Reshaping a helical minibinder for MraZ

The starting design was a 71-residue minibinder with three helices, modelled against the transcriptional regulator MraZ from Flavobacteriaceae. All structures and outcomes described here are computational predictions, and none was measured in an assay.

Target sequence: MTNLIGSYECKADAKGRVMLPVSLQEQLAAILKEGFVIKPSVHHECLELFPRAAFDKMMQRVLKKNRFHPKIDNFIRVLSAGVKPVSIDSTGRLQIPKTLVADAGISKEVTLIASGDRIEIWDTAKSAAVIEDSLPSFKELAAEIMGGFGDED

Starting binder: SSSMSVEELKEIFAALIRELKKRGMNEEAAIAASNFREIMNAAKSDEELRRRLAFLIYSIALYLIRAAENQ

Predicted starting complex, target first:
């Protein structure tokens, strides 16, 4: 299942271990054995956590939509940069790789944003600064979503 | 100012919940509504409330965008 949704806050310990909130554990329960990958985000100062099948499907879709683009192979390499396998155990614990903890600047408080096929992992203090810069765009985004999803006028 | 009010964020949230339900994504709407109530109960300042509501809106908006791309 890749129907993840919600925004949550939790804590990372000194080693980068995160206990996922119960709601996310419930959403992930059926796919825990599938395995996961985690990578830096290309667009934001955060990490992206994917079920392995969801990551593979995303990569196949990108390649399929752009298979004749002359730079597609380089783009695939960039998207794959820093990808590391991870697991989430049956108690909902995730170990974030040490280098990615440092790269994302994760300290103690973590914001998890689940959306569709992935969970974004942010340092909470850093996320506050980024979202403040993005607030004016939310009206535009909502309008695009509403207009793009069946404007009946 | 570039900041949205808590009331504007609540209006956007309500609209996104209606869109989820319109598309038959009722489980997702229920999870998002429960998450909204958790945020309303837990936030200790308007700044925290605005931030957490904005991230919930972001989660739902991305969900709807990604669901549309998979059709």
């Amino acid at each position: 299942m890749t129907n993840l949704i919600g925004s949550y806050e939790c804590k990372a310990d000194a080693k980068g271990r995160v206990m996922l909130p119960v709601s996310l554990q419930e959403q992930l329960a059926a796919i825990l054995k599938e395995g996961f990958v985690i990578k830096p985000s290309v667009h934001h100062e955060c990490l992206e956590l994917f079920p392995r099948a969801a990551f593979d499907k995303m990569m196949q879709r990108v390649l399929k939509k752009n298979r004749f683009h002359p730079k597609i192979d380089n783009f695939i390499r960039v998207l794959s940069a820093g990808v590391k396998p991870v697991s989430i155990d049956s108690t909902g614990r995730l170990q974030i790789p040490k280098t990615l903890v440092a790269d994302a600047g994760i300290s103690k408080e973590v914001t998890l944003i689940a959306s569709g096929d992935r969970i974004e992992i942010w340092d909470t203090a850093k996320s506050a600064a980024v979202i403040e810069d993005s607030l004016p765009s939310f009206k535009e985004l909502a309008a695009e979503i509403m207009g793009g999803f069946g404007d009946e006028d | 100012s570039s900041s949205m009010s808590v009331e504007e964020l609540k209006e956007i949230f309500a609209a996104l919940i209606r869109e989820l339900k319109k598309r038959g994504m009722n489980e997702e709407a229920a999870i998002a509504a429960s998450n909204f109530r958790e945020i309303m109960n837990a936030a200790k300042s308007d700044e925290e409330l605005r931030r957490r509501l904005a991230f919930l809106i972001y989660s739902i908006a991305l969900y709807l965008i990604r669901a549309a791309e998979n059709q």

The binder's third helix made most of the contacts, lying across the target's N-terminal segment and the strand around Ile113, with salt bridges to target Glu9 and Glu132. The second helix also met the N-terminal segment, while the first reached the target's C-terminal helical region. A script chose the substitutions, and each mutant was built on and compared with the current lead, the best design up to that point.

The I12W/S59H mutant was inferior by the score. Binder Ser59, in the third helix, had hydrogen bonded to the backbone of target Gly6 and Ala114. Histidine lost those bonds and rested against target Ile113, while neighbouring binder Tyr58 lost its hydrogen bond to target Glu120. In the first helix, Trp12 reached target Phe138, Lys139, Ala142 and Phe149, far more than isoleucine had. The broken bonds may have outweighed that added packing, though the pair does not separate the two effects.

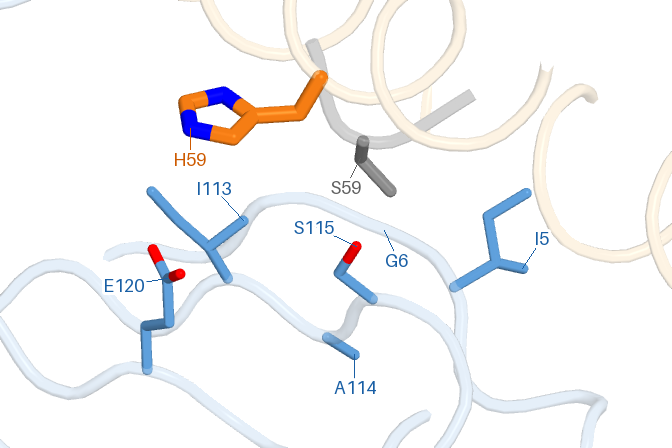
S59H near target Gly6, Ile113 and Ala114, with the old side chain in gray, the new one in orange and target residues in blue. Dashes in these pictures mark polar contacts in a single prediction; the text goes by what most predictions agree on, which may be fewer bonds.

L20F/N35Y left the score about level, and the starting design remained the current lead. Binder Asn35, in the second helix, had bonded to the backbone of target Ser7 and leaned on Tyr8. Tyrosine instead bonded to target Tyr8 and packed against Ile5 and Gly6, plausibly an even trade. In the first helix, Leu20 had only grazed target Ile5, and phenylalanine found no lasting contact.

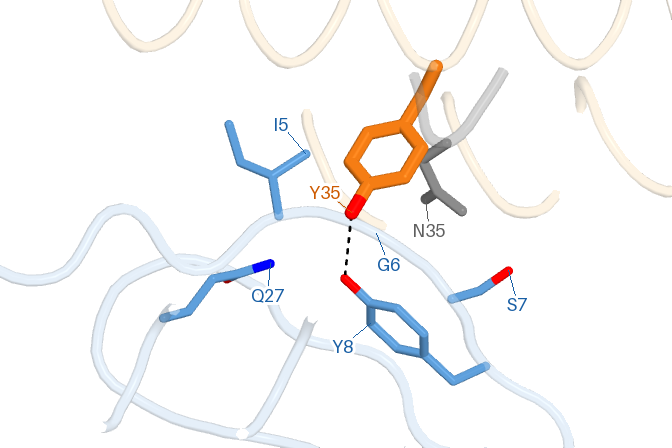
N35Y beside target Ile5, Gly6, Ser7 and Tyr8.

The predicted effect of E8D/R52V was negative. Binder Glu8, in the first helix, had formed a salt bridge with target Lys139, which the shorter aspartate did not keep. In the third helix, Arg52 had lain against target Glu9, and valine hardly reached it. Both substitutions shortened a side chain that faced an opposite charge, so either could account for the decline.

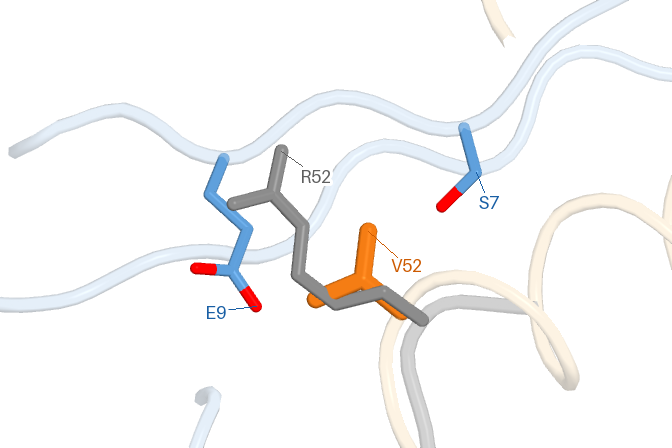
R52V with target Ser7 and Glu9.

N35T alone was inferior by the score. Threonine only brushed target Ser7 and Tyr8, giving up asparagine's hydrogen bond and packing. Since tyrosine had been tolerated here as part of a pair, the position probably needs a side chain that can reach this strand and bond to it. Threonine is polar but apparently too short.

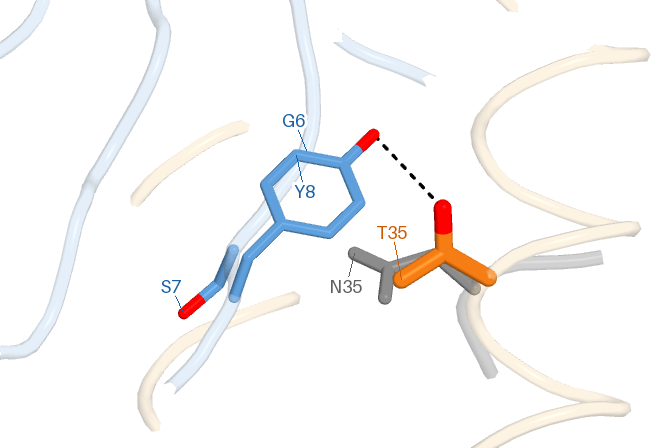
N35T next to target Gly6, Ser7 and Tyr8.

S59Y also had a negative predicted effect. The tyrosine packed against target Ile113 and bonded to Glu120, but serine's bonds to target Gly6 and Ala114 vanished and the binder shifted. As with histidine, binder Tyr58 lost its hold on target Ile113 and Glu120. Both results suggest that position 59 sits too close to the target backbone for a ring, whereas a small hydroxyl fits and finds partners.

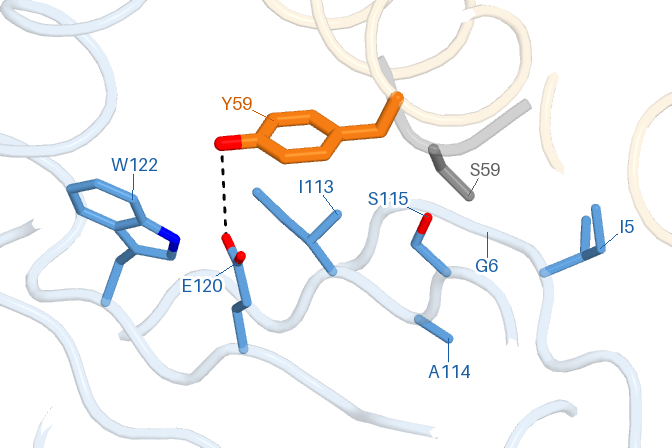
S59Y among target Gly6, Ile113, Ala114, Ser115 and Glu120.

With R23L, the design was far inferior by the score, and no reliable bound arrangement was predicted. Binder Arg23, in the first helix, had made no consistent contact with the target, so the contacts do not explain a loss this large.

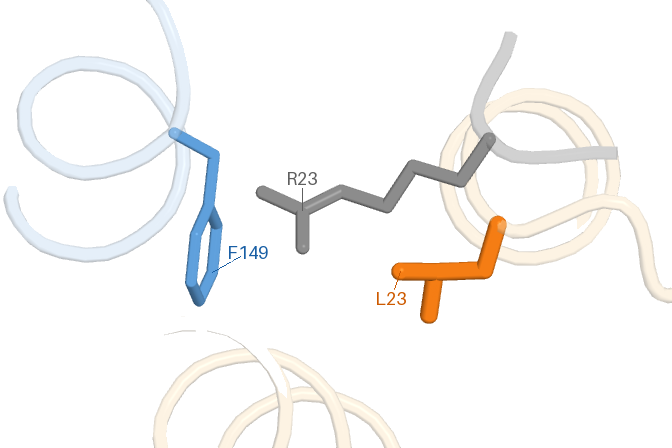
R23L near target Phe149, with the mutant laid onto the earlier design's pose.

S3Y was far superior by the score and became the current lead. Binder Ser3, in the N-terminal loop, had been on the fringe of target Glu132 and Leu135, and tyrosine made no stable contact at all. Elsewhere, binder Arg66 gained a hydrogen bond to target Ser115 while a few other contacts dropped away. The gain belongs to this single substitution, but the contacts offer no clear reason for it.

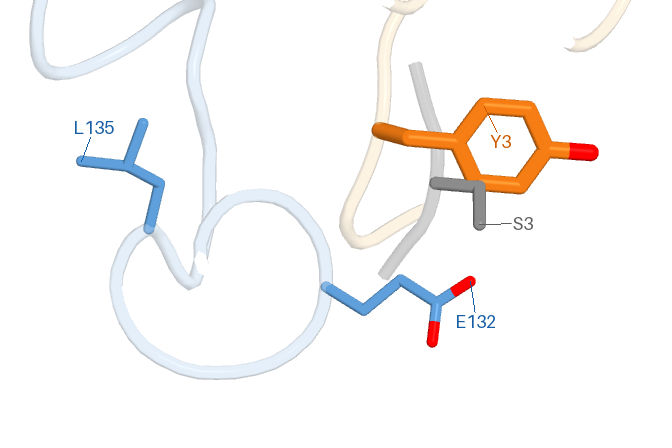
S3Y with target Glu132 and Leu135.

For L56F/R66S, the predicted effect was strongly negative, leaving no dependable model of the complex. Both positions lie in the third helix, where Leu56 had packed against target Gly6, and Arg66 had bonded to target Ser115 and lain along Arg118. Phenylalanine may have crowded the close approach to the glycine, or serine may have been too short to replace arginine's bonds.

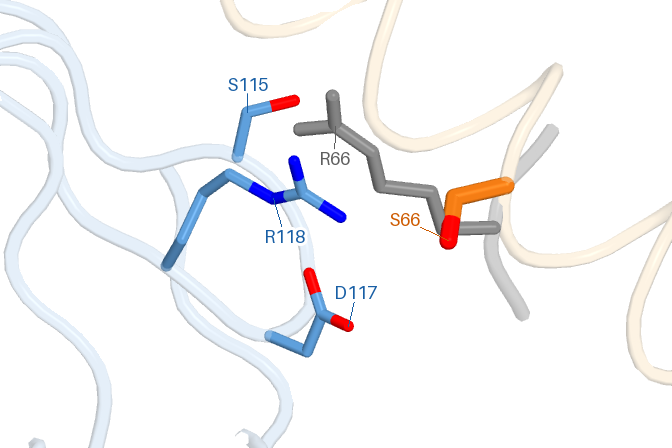
R66S beside target Ser115, Asp117 and Arg118.

A54G/A61L proved superior by the score and was carried forward. Binder Ala61, in the third helix, had scarcely touched target Ile145, whereas leucine packed against target Phe138, Leu141, Ala142 and Ile145. Glycine at 54 gave up most of alanine's contact with target Ile131 and Phe138. Filling a hydrophobic patch with leucine is the likelier source of the gain, although neither substitution was tested alone.

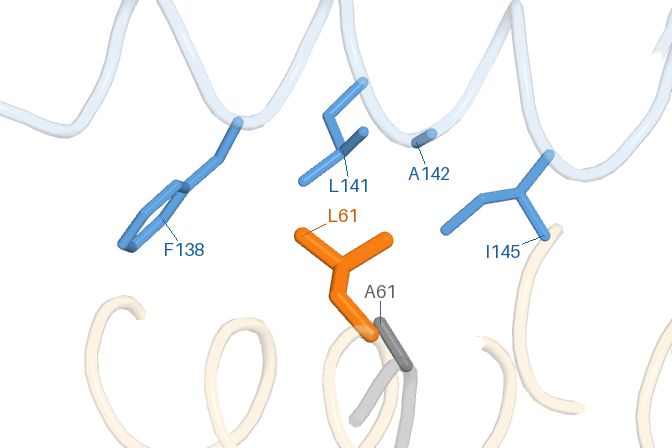
A61L against target Phe138, Leu141, Ala142 and Ile145.

Y63F was essentially neutral by the score and was not kept. At this third-helix position, phenylalanine preserved tyrosine's packing against target Asn3, Ile5 and Gly116, losing only Met1. The ring therefore seems to matter more than its hydroxyl.

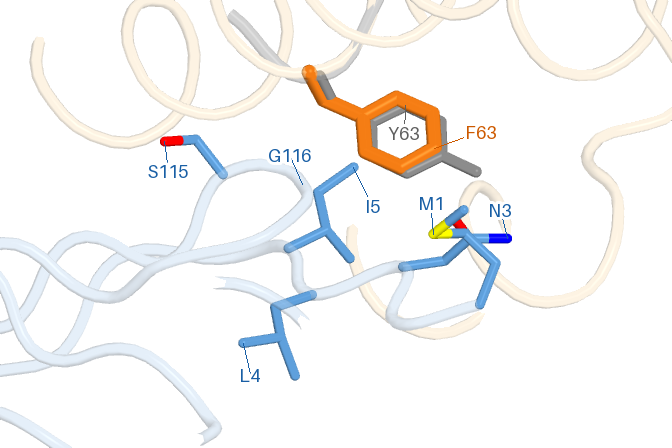
Y63F with target Met1, Asn3, Ile5 and Gly116.

The predicted effect of M25F/E28Q/F55T was positive, making this mutant the current lead. In the third helix, Phe55 had covered target Thr111, Ile113, Ser127 and Ile131. Threonine kept both isoleucine contacts and added a hydrogen bond to target Ser7, a good match for a spot with both polar and hydrophobic neighbours. Binder Tyr58 now reached target Ile131, and the backbones of binder Ser59 and Tyr63 bonded to target Ser115, perhaps because the helix could settle closer.

In the second helix, Gln28 bonded to the backbone of target Asn3, a residue that glutamate had also bonded to. Loop position 25 stayed off the target before and after. The credit cannot be divided among the three substitutions.

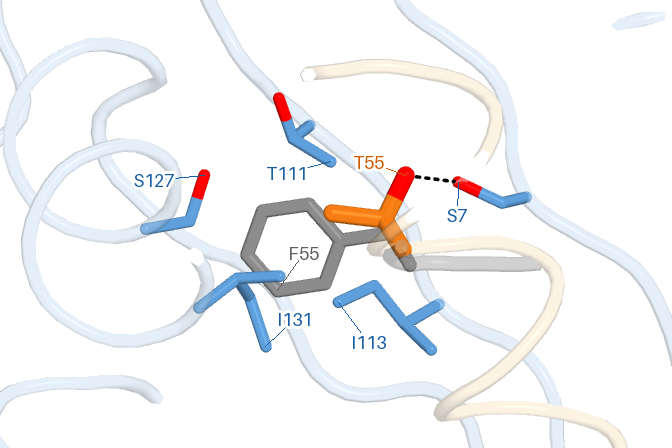
F55T among target Ser7, Thr111, Ile113, Ser127 and Ile131.

T55S/R66K made little difference to the score, and the current lead stood. Serine at binder position 55 lost the bond to target Ser7 and most of threonine's packing. Lysine at 66 kept arginine's bond to the backbone of target Ser115 and added a salt bridge to Asp117, though it still sat near the like-charged target Arg118. A gain may have offset a loss, or both changes may have been minor.

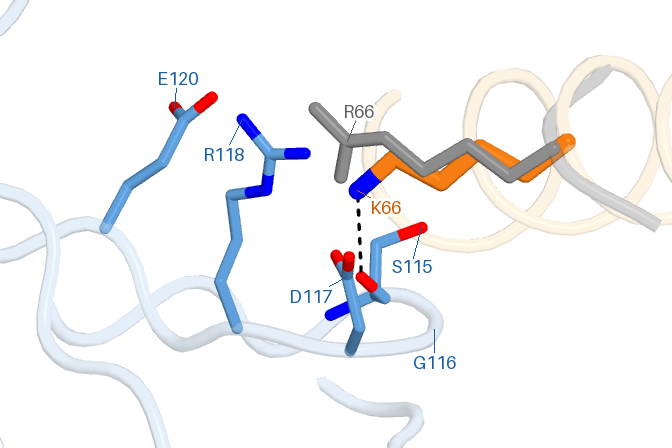
R66K near target Ser115, Asp117 and Arg118.

M4K/R51N/T55V came out inferior by the score. Binder Met4, in the N-terminal loop, had packed against target Leu135 and Lys139, and lysine held neither, possibly repelled by the target's lysine. In the third helix, Asn51 exchanged arginine's salt bridge with target Glu9 for a bond to the backbone of Ala128. Val55 kept threonine's packing but had no hydroxyl to offer target Ser7. Each substitution gave something up, so none can be singled out.

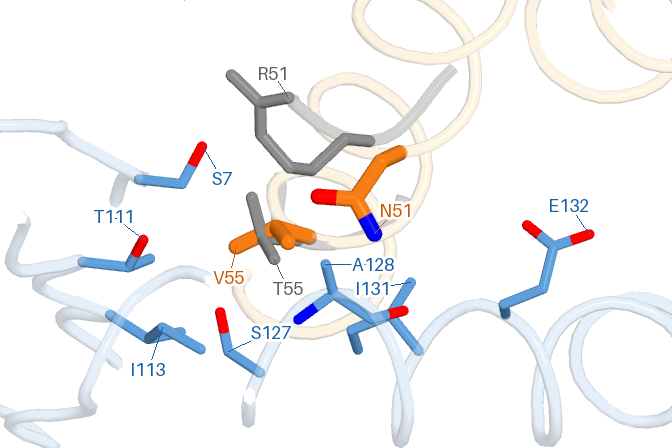
T55V and R51N with target Ser7, Ile113, Ala128 and Ile131.

The predicted effect of S2N/R51K/R52K was negligible, and it was set aside. Binder Lys51 lost the salt bridge to target Glu9, but Lys52 formed one, suggesting that either position can supply the charge. In the N-terminal loop, Asn2 rested on target Pro136 as serine had. Binder Thr55 also lost its bond to target Ser7, so that bond appears dispensable.

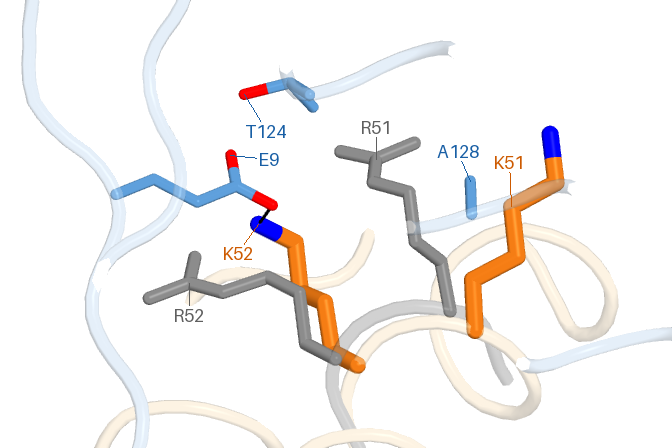
R51K and R52K near target Glu9, Thr124 and Ala128.

K22R/L62F scored about even with the current lead and was not adopted. Neither lysine nor arginine at position 22, in the first helix, engaged the target. In the third helix, Leu62 had packed against target Ser115, while phenylalanine only skimmed Ser115 and Phe138. The larger ring apparently found no pocket to fill.

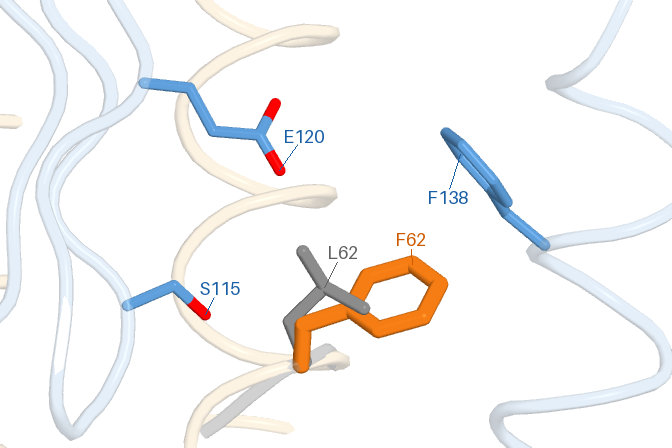
L62F with target Ser115, Glu120 and Phe138.

A32Q/I57L/Q71K was far inferior by the score, and the prediction no longer placed the binder convincingly. Binder Ala32, in the second helix, had lightly touched target Ile5, Ile57 in the third helix had packed against target Phe138, and terminal Gln71 had no regular partner. Glutamine may have been too bulky, or leucine the wrong shape, but without a trustworthy structure both are guesses.

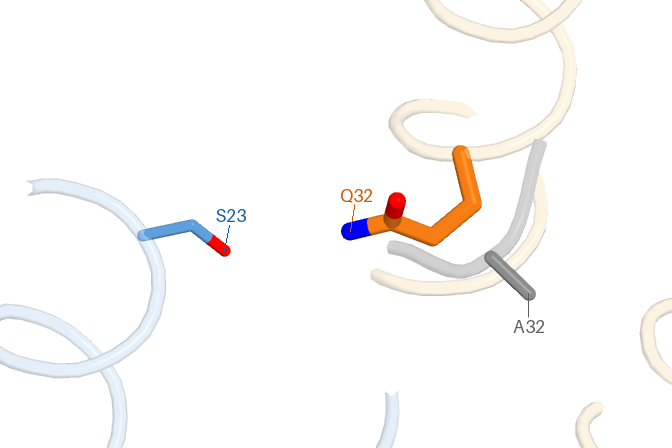
A32Q near target Ser23, with the mutant laid onto the earlier design's pose.

The best design overall carried S3Y/M25F/E28Q/A54G/F55T/A61L. It was far superior to the start by the score, and its interface was predicted with confidence. In this model, binder Arg23 bonded to the backbone of target Ile145, a possible clue to its earlier sensitivity.

Final binder: SSYMSVEELKEIFAALIRELKKRGFNEQAAIAASNFREIMNAAKSDEELRRRLGTLIYSILLYLIRAAENQ

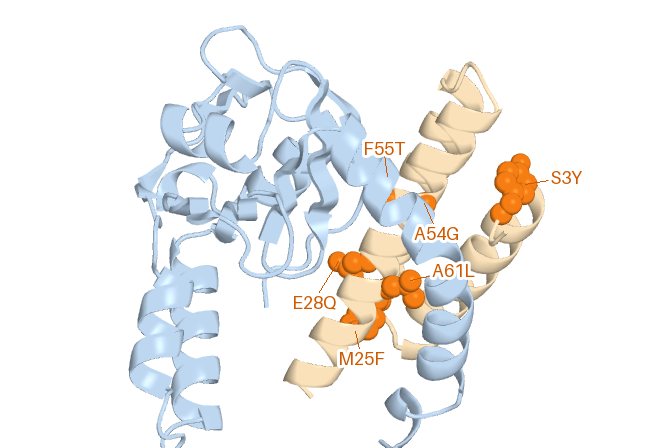
The whole final complex, with the target in pale blue, the binder in pale orange and side chains that differ from the start as orange spheres.

For this target, the predictions favor a helix lying close against Gly6 and the Ile113 to Ser115 stretch. On the binder, that means a small hydrogen-bonding serine at 59, flanked by Tyr58 reaching target Glu120 and an aromatic ring at 63 over target Ile5. Position 35 needs enough reach to bond to target Ser7 or Tyr8. With support only from combined substitutions, the predictions also favor leucine at 61 for the patch around target Phe138 and Leu141, a compact threonine at 55, a positive charge at 51 or 52 facing target Glu9, and arginine or lysine at 66. Tyr3 and Arg23 are worth keeping, though the reasons are unclear.

The clearest things to avoid are a ring at binder position 59, threonine at 35 and leucine at 23. Shortening Glu8, Arg52 or Arg66, putting lysine at 4, enlarging Ala32 or Leu56, and replacing Ile57 also call for caution, since each occurred in a combination with a negative predicted effect.